Interviewer: The target is a GGDEF domain-containing protein from Nitrosopumilaceae, possibly a single domain of it: MHLDVDDLTSKRKTSSPYEISSIIFELYSKMAKFFLERNSLTFFMGGDNFMVVSNDDAKNSVQNFIDIVKKDDKISLNCGIGNGNSGREAVKLATKSLDTIREIRDSGKEKPEVYELSC

The starting design is a 93-residue minibinder: MRERFLSFEERESARNDPAERLVAKIDRFLRRFPEEVEIDKEEFLEILDNPDLSPEEKARALAKLFKRDYKMMKRYEAEFRELIERLKELKRQ

Where do they meet?

Designer: The binder's second and third helices cover a largely hydrophobic target surface: helical residues Tyr18, Phe25 and Tyr28, a strand carrying Phe43, Phe44 and Met45, and nearby Arg88 and Val91. All structures and binding effects here are computed estimates, not measurements.

Interviewer: Is the L48V+P55N candidate worse at binding than the start?

Designer: No, it is predicted to be better and becomes the baseline. Binder Val48 lies against target Gly87 as leucine did, and position 55 has no steady contact either way. Binder Phe44 newly reaches target Val91, but other packing disappears, so the cause is unclear.

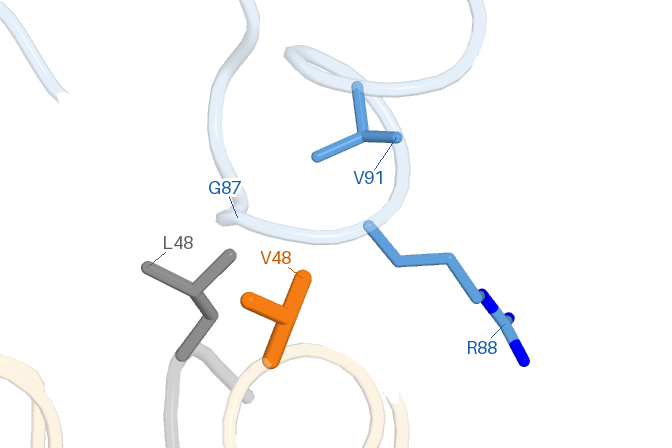
L48V near target Gly87, Arg88 and Val91, with the old side chain gray, the new one orange and target residues blue. Throughout, dashed lines are the polar contacts of just the one model drawn; the text follows the consensus of the predictions, so the two can differ.

Interviewer: Is binding lost with V23I+F66W+D69H?

Designer: No, a large gain is predicted, making this the baseline. Trp66 keeps phenylalanine's packing against target Leu36, Leu41 and Phe43 and adds a hydrogen bond to the Thr42 backbone. Where Asp69 only grazed the target, His69 meets its Tyr28, Phe43 and Phe44 and hydrogen-bonds to the Phe44 backbone. Rings with an NH plausibly suit a greasy strand with available backbone partners. Position 23 makes no steady contact, though no mutation is isolated.

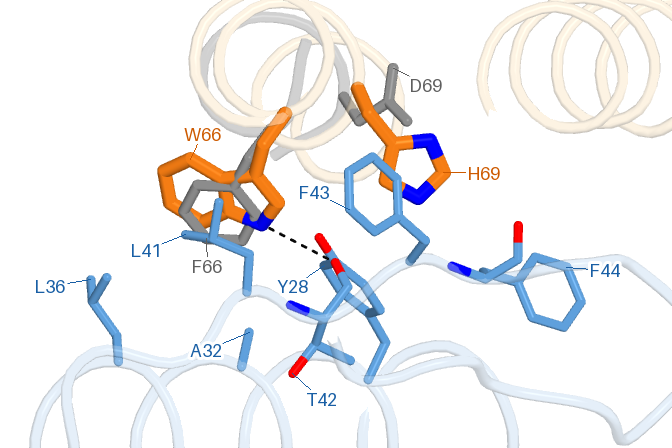
F66W and D69H with target Tyr28, Leu36 and Leu41 through Phe44.

Interviewer: Is binding lower or higher after F29I+L65I+E77L?

Designer: Lower, in the prediction. Binder position 29 loses its packing on target Phe25, and Leu77 still touches that ring but cannot make glutamate's hydrogen bond to target Ser29. Either loss could matter. Ile65 preserves the contact with target Phe43.

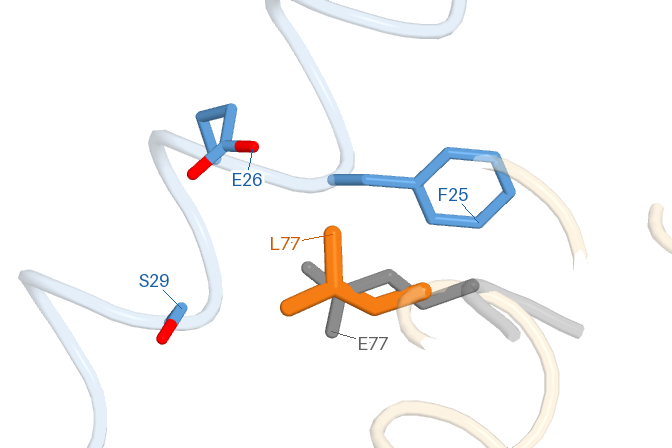
E77L beside target Phe25, Glu26 and Ser29.

Interviewer: Is M73Q+Y76L+R81L expected to enhance or reduce affinity?

Designer: To reduce it greatly, with no reliable placement of the binder. Met73 nestles among target Phe25, Tyr28 and Phe44, where a polar amide probably fits poorly. Tyr76 also gives up a ring against target Phe25, while Arg81 had no steady partner.

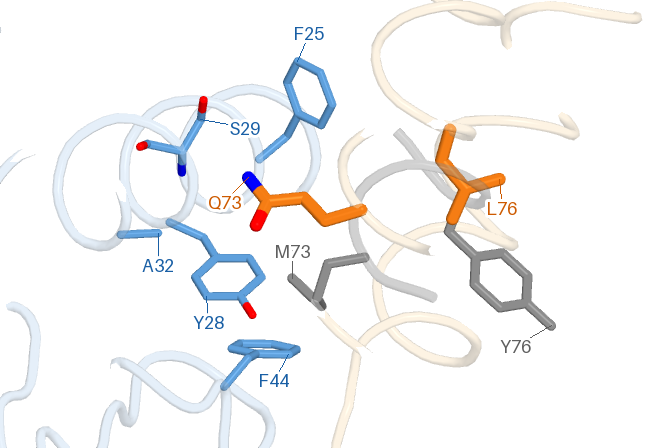
M73Q and Y76L near target Phe25, Tyr28 and Phe44.

Interviewer: With V37L+D49Y+F80E, would the binder hold on more firmly?

Designer: No, far less firmly by prediction, and its position becomes uncertain. In the baseline, Val37 touches target Phe44 and Met45, Asp49 meets target Arg88, and Phe80 covers target Tyr18, Ser21, Ser22 and Phe25. Replacing that broad ring with a charge is one plausible cause.

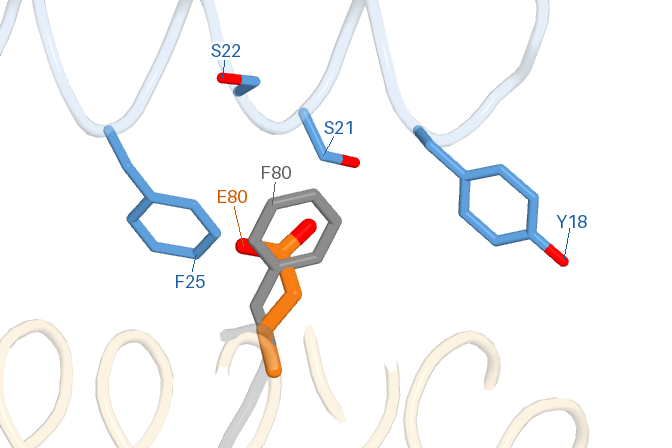
F80E laid onto the earlier pose, with target Tyr18, Ser21, Ser22 and Phe25.

Interviewer: Is S7D+E10V a worse binder than the baseline?

Designer: Yes, it is computed to be far worse. Neither position, in an early loop and the first helix, steadily touches the target before or after. Packing shifts around target Met45 and Val91, but the contacts don't explain so large a drop.

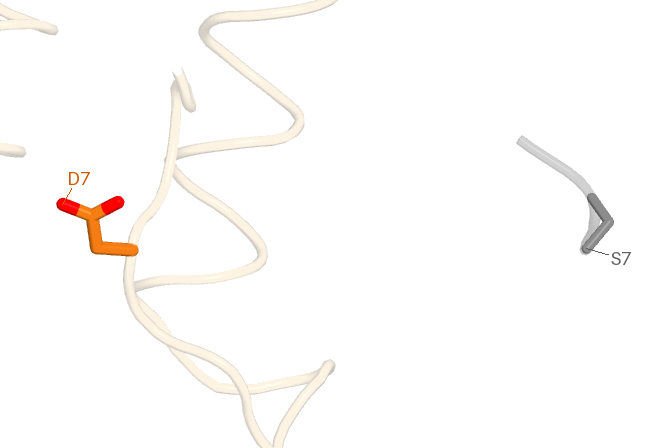
S7D, with the old binder laid onto the new pose and no target residue close enough to draw.

Interviewer: Does I26M+L87M cost any binding?

Designer: No, predicted binding is preserved, and the baseline stays. Met26 rests on target Tyr18, which isoleucine only brushed, and Met87 takes over leucine's contact with the same ring. Extra packing at this edge brings no evident benefit.

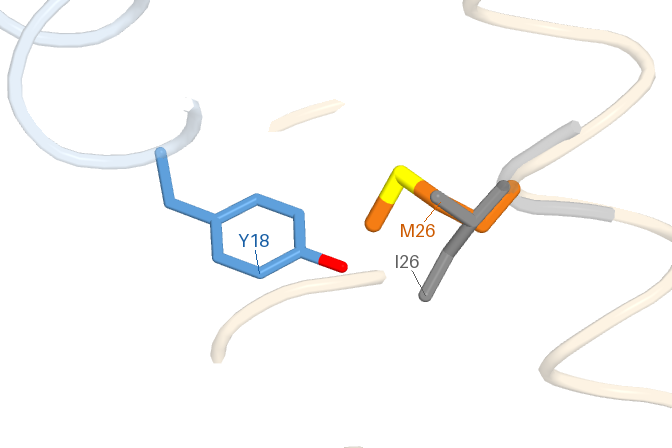
I26M beside target Tyr18.

Interviewer: Does F33Y+N55S+R81L move binding up or down?

Designer: Down, as modelled. Tyr33 keeps target Phe25 and hydrogen-bonds to target Ser21, but loses target Phe44. Ser55 lacks the bond that the baseline's Asn55 makes to the target Asn85 backbone, and position 81 still has no steady partner. The new hydrogen bond apparently cannot offset the losses.

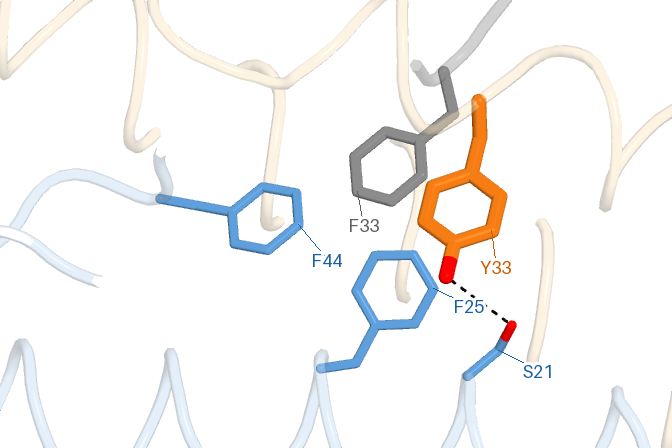
F33Y with target Ser21, Phe25 and Phe44.

Interviewer: Should N55H+I84L+L87Y enhance or reduce affinity?

Designer: It is expected to do neither, so the baseline stands. Leu84 keeps isoleucine's contact with target Tyr18, Tyr87 loses leucine's, and His55 drops the bond to target Asn85. Those lost contacts seem dispensable.

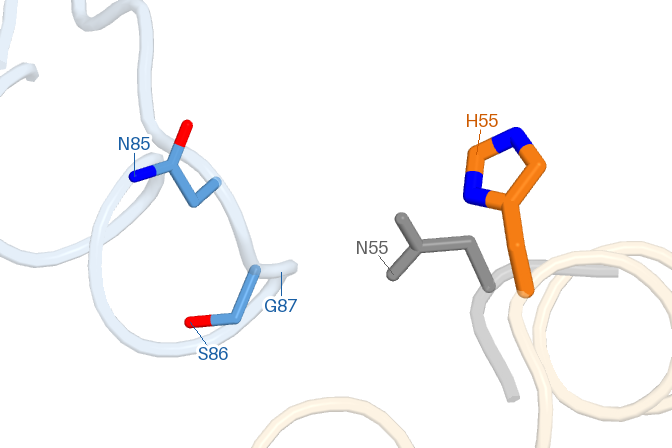
N55H near target Asn85, Ser86 and Gly87.

Interviewer: Would L65I+H69W give a firmer hold?

Designer: No, a much weaker one is predicted, without a dependable binding arrangement. Ile65, beside target Phe43, appeared earlier in a milder decline, so suspicion falls on Trp69. It may be too bulky to reproduce histidine's fit and its bond to the target Phe44 backbone.

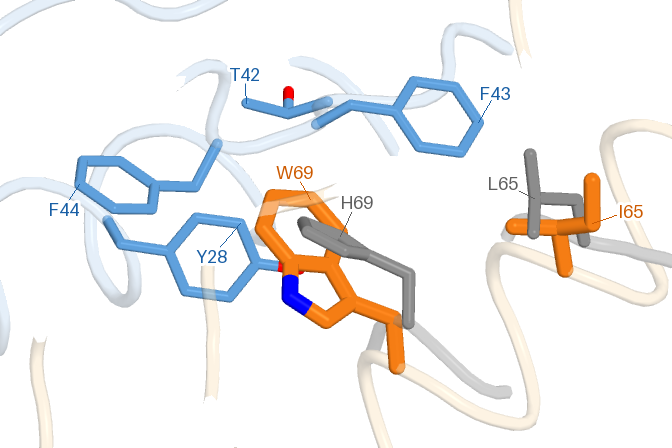
H69W and L65I with target Tyr28, Thr42, Phe43 and Phe44.

Interviewer: Does V48D+H69V+Y76V bind worse than the baseline?

Designer: Yes, far worse in the model, which cannot settle on a complex. Asp48 puts charge where valine touched target Val91. Val69 has neither histidine's ring nor its side-chain hydrogen bonding, and Val76 removes a ring from target Phe25. Any of these could contribute.

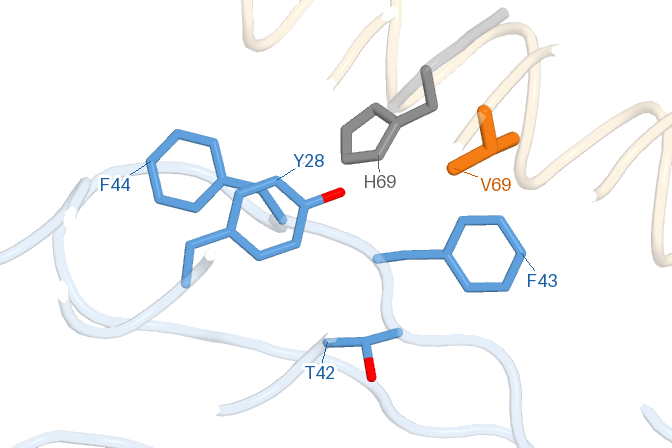
H69V with target Tyr28, Thr42, Phe43 and Phe44.

Interviewer: Is binding lost with K41I+F80L?

Designer: Yes, predicted binding declines. Binder position 41 trades target Met45 for Met51 and Val91. Leu80 keeps target Ser21 and Phe25 but misses Tyr18 and Ser22, suggesting it covers this helix less well than phenylalanine. Binder Phe44 also loses target Phe43.

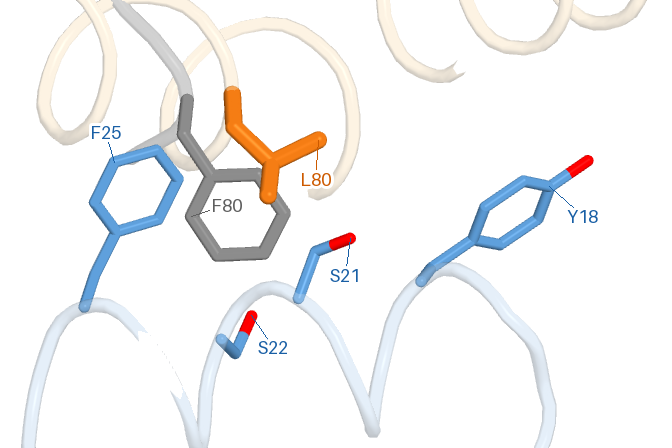
F80L with target Tyr18, Ser21, Ser22 and Phe25.

Interviewer: After M73K+Y76S+F80W, is binding lower or higher?

Designer: Much lower by prediction, with no trustworthy docking. All the original residues touch target Phe25. Lysine brings charge into that aromatic patch, serine removes bulk and tryptophan adds it, so the fit probably suffers in several ways.

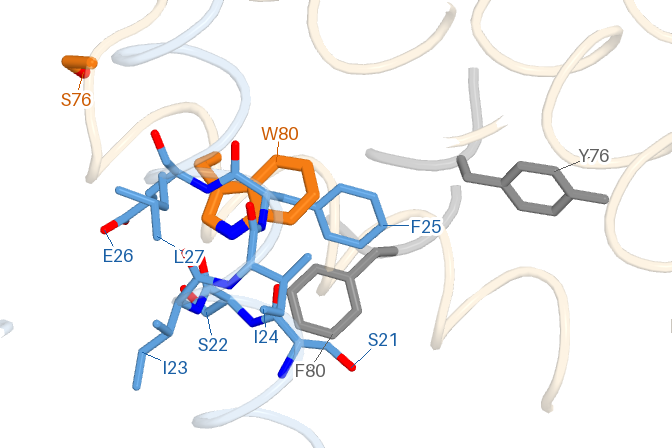
F80W and Y76S laid onto the earlier pose, with target Ser21 through Leu27.

Interviewer: What is expected of D49N+W66F, enhanced or reduced affinity?

Designer: Sharply reduced. Asn49 still touches target Arg88 but lacks a complementary charge. Phe66 keeps target Leu36 and Leu41 while losing Phe43 and the Thr42 backbone bond. That supports a role for tryptophan's NH, though the lost charge may share the blame.

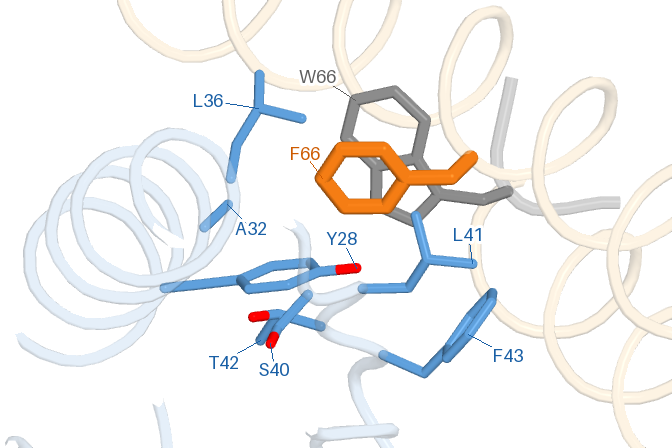
W66F with target Leu36, Leu41, Thr42 and Phe43.

Interviewer: Would the binder grip more tightly with D49G+L62I+F80E?

Designer: No, the modelled grip is far weaker. Gly49 hardly reaches target Arg88, while Ile62 packs against target Phe43, which leucine only skimmed. Glu80 hydrogen-bonds to target Ser21 and Ser22 but loses Tyr18, and packing on target Met45 and Val91 thins. More hydrogen bonds need not mean a better design.

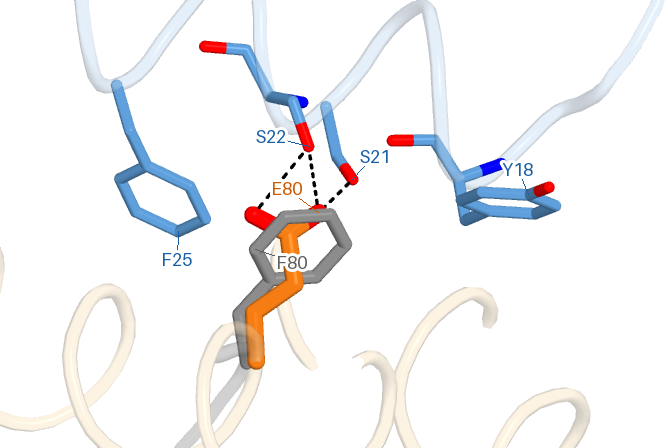
F80E with target Tyr18, Ser21, Ser22 and Phe25.

Interviewer: Is V37I+H69F+K74H worse than the baseline?

Designer: Yes, much worse as computed, and no convincing complex emerges. Phe69 keeps a ring but cannot hydrogen-bond to the target Phe44 backbone, again suggesting that histidine fits particularly well. However, Ile37 also adds bulk beside target Phe44 and Met45, and His74 replaces a lysine bonded to target Ser29.

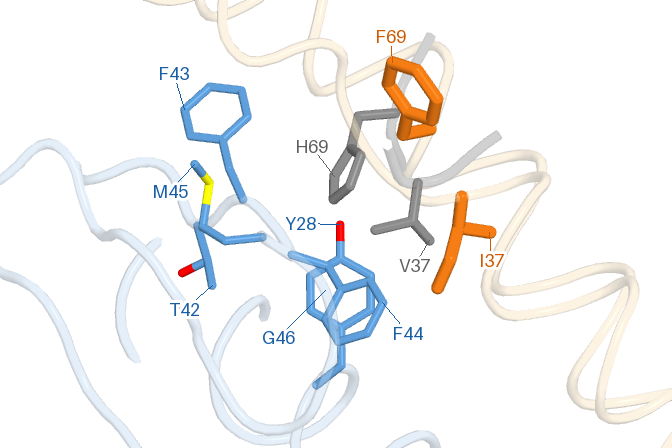
H69F and V37I with target Tyr28 and Thr42 through Gly46.

Interviewer: Does binding fall with F33H+M73V+E77K?

Designer: Yes, steeply in the prediction, leaving the binder's placement unresolved. All these positions border target Phe25. His33 is more polar than phenylalanine, Val73 lacks methionine's reach, and Lys77 reverses the charge beside target Ser29. Their effects cannot be separated.

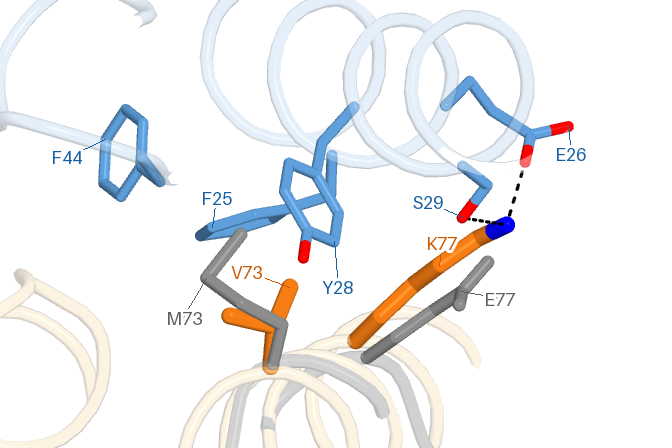
E77K and M73V near target Phe25, Tyr28, Ser29 and Phe44.

Interviewer: Which design comes out best overall?

Designer: The one carrying V23I+L48V+P55N+F66W+D69H, predicted to bind far better than the start, with a confidently modelled interface: MRERFLSFEERESARNDPAERLIAKIDRFLRRFPEEVEIDKEEFLEIVDNPDLSNEEKARALAKLWKRHYKMMKRYEAEFRELIERLKELKRQ

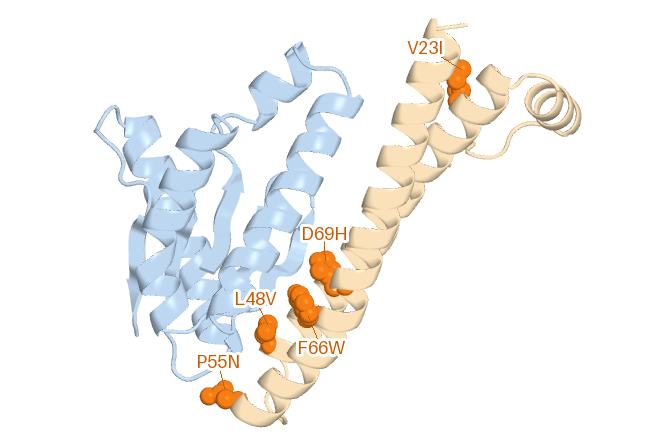
The final complex, with the target pale blue, the binder pale orange and side chains that differ from the start as orange spheres.

Interviewer: What does this target want from a binder?

Designer: The predictions favor side chains that both pack against its strand and hydrogen-bond to the backbone: binder Trp66 at target Thr42, and His69 at target Phe44. Around target Phe25, they favor aromatic rings at binder positions 29, 33, 76 and 80, with flexible, nonpolar Met73 among them. Binder Val37, Phe44 and Val48 extend the hydrophobic cover across target Met45 and Val91. Polar partners belong at the rim, with binder Lys74 and Glu77 at target Ser29, and Asp49 near target Arg88.

Binder positions 26, 55, 84 and 87 look more tolerant. The predictions argue against replacing Trp66 or His69, shrinking the aromatic side chains, or putting charge into the hydrophobic patches. Because every candidate combines mutations, these preferences for individual positions remain inferences.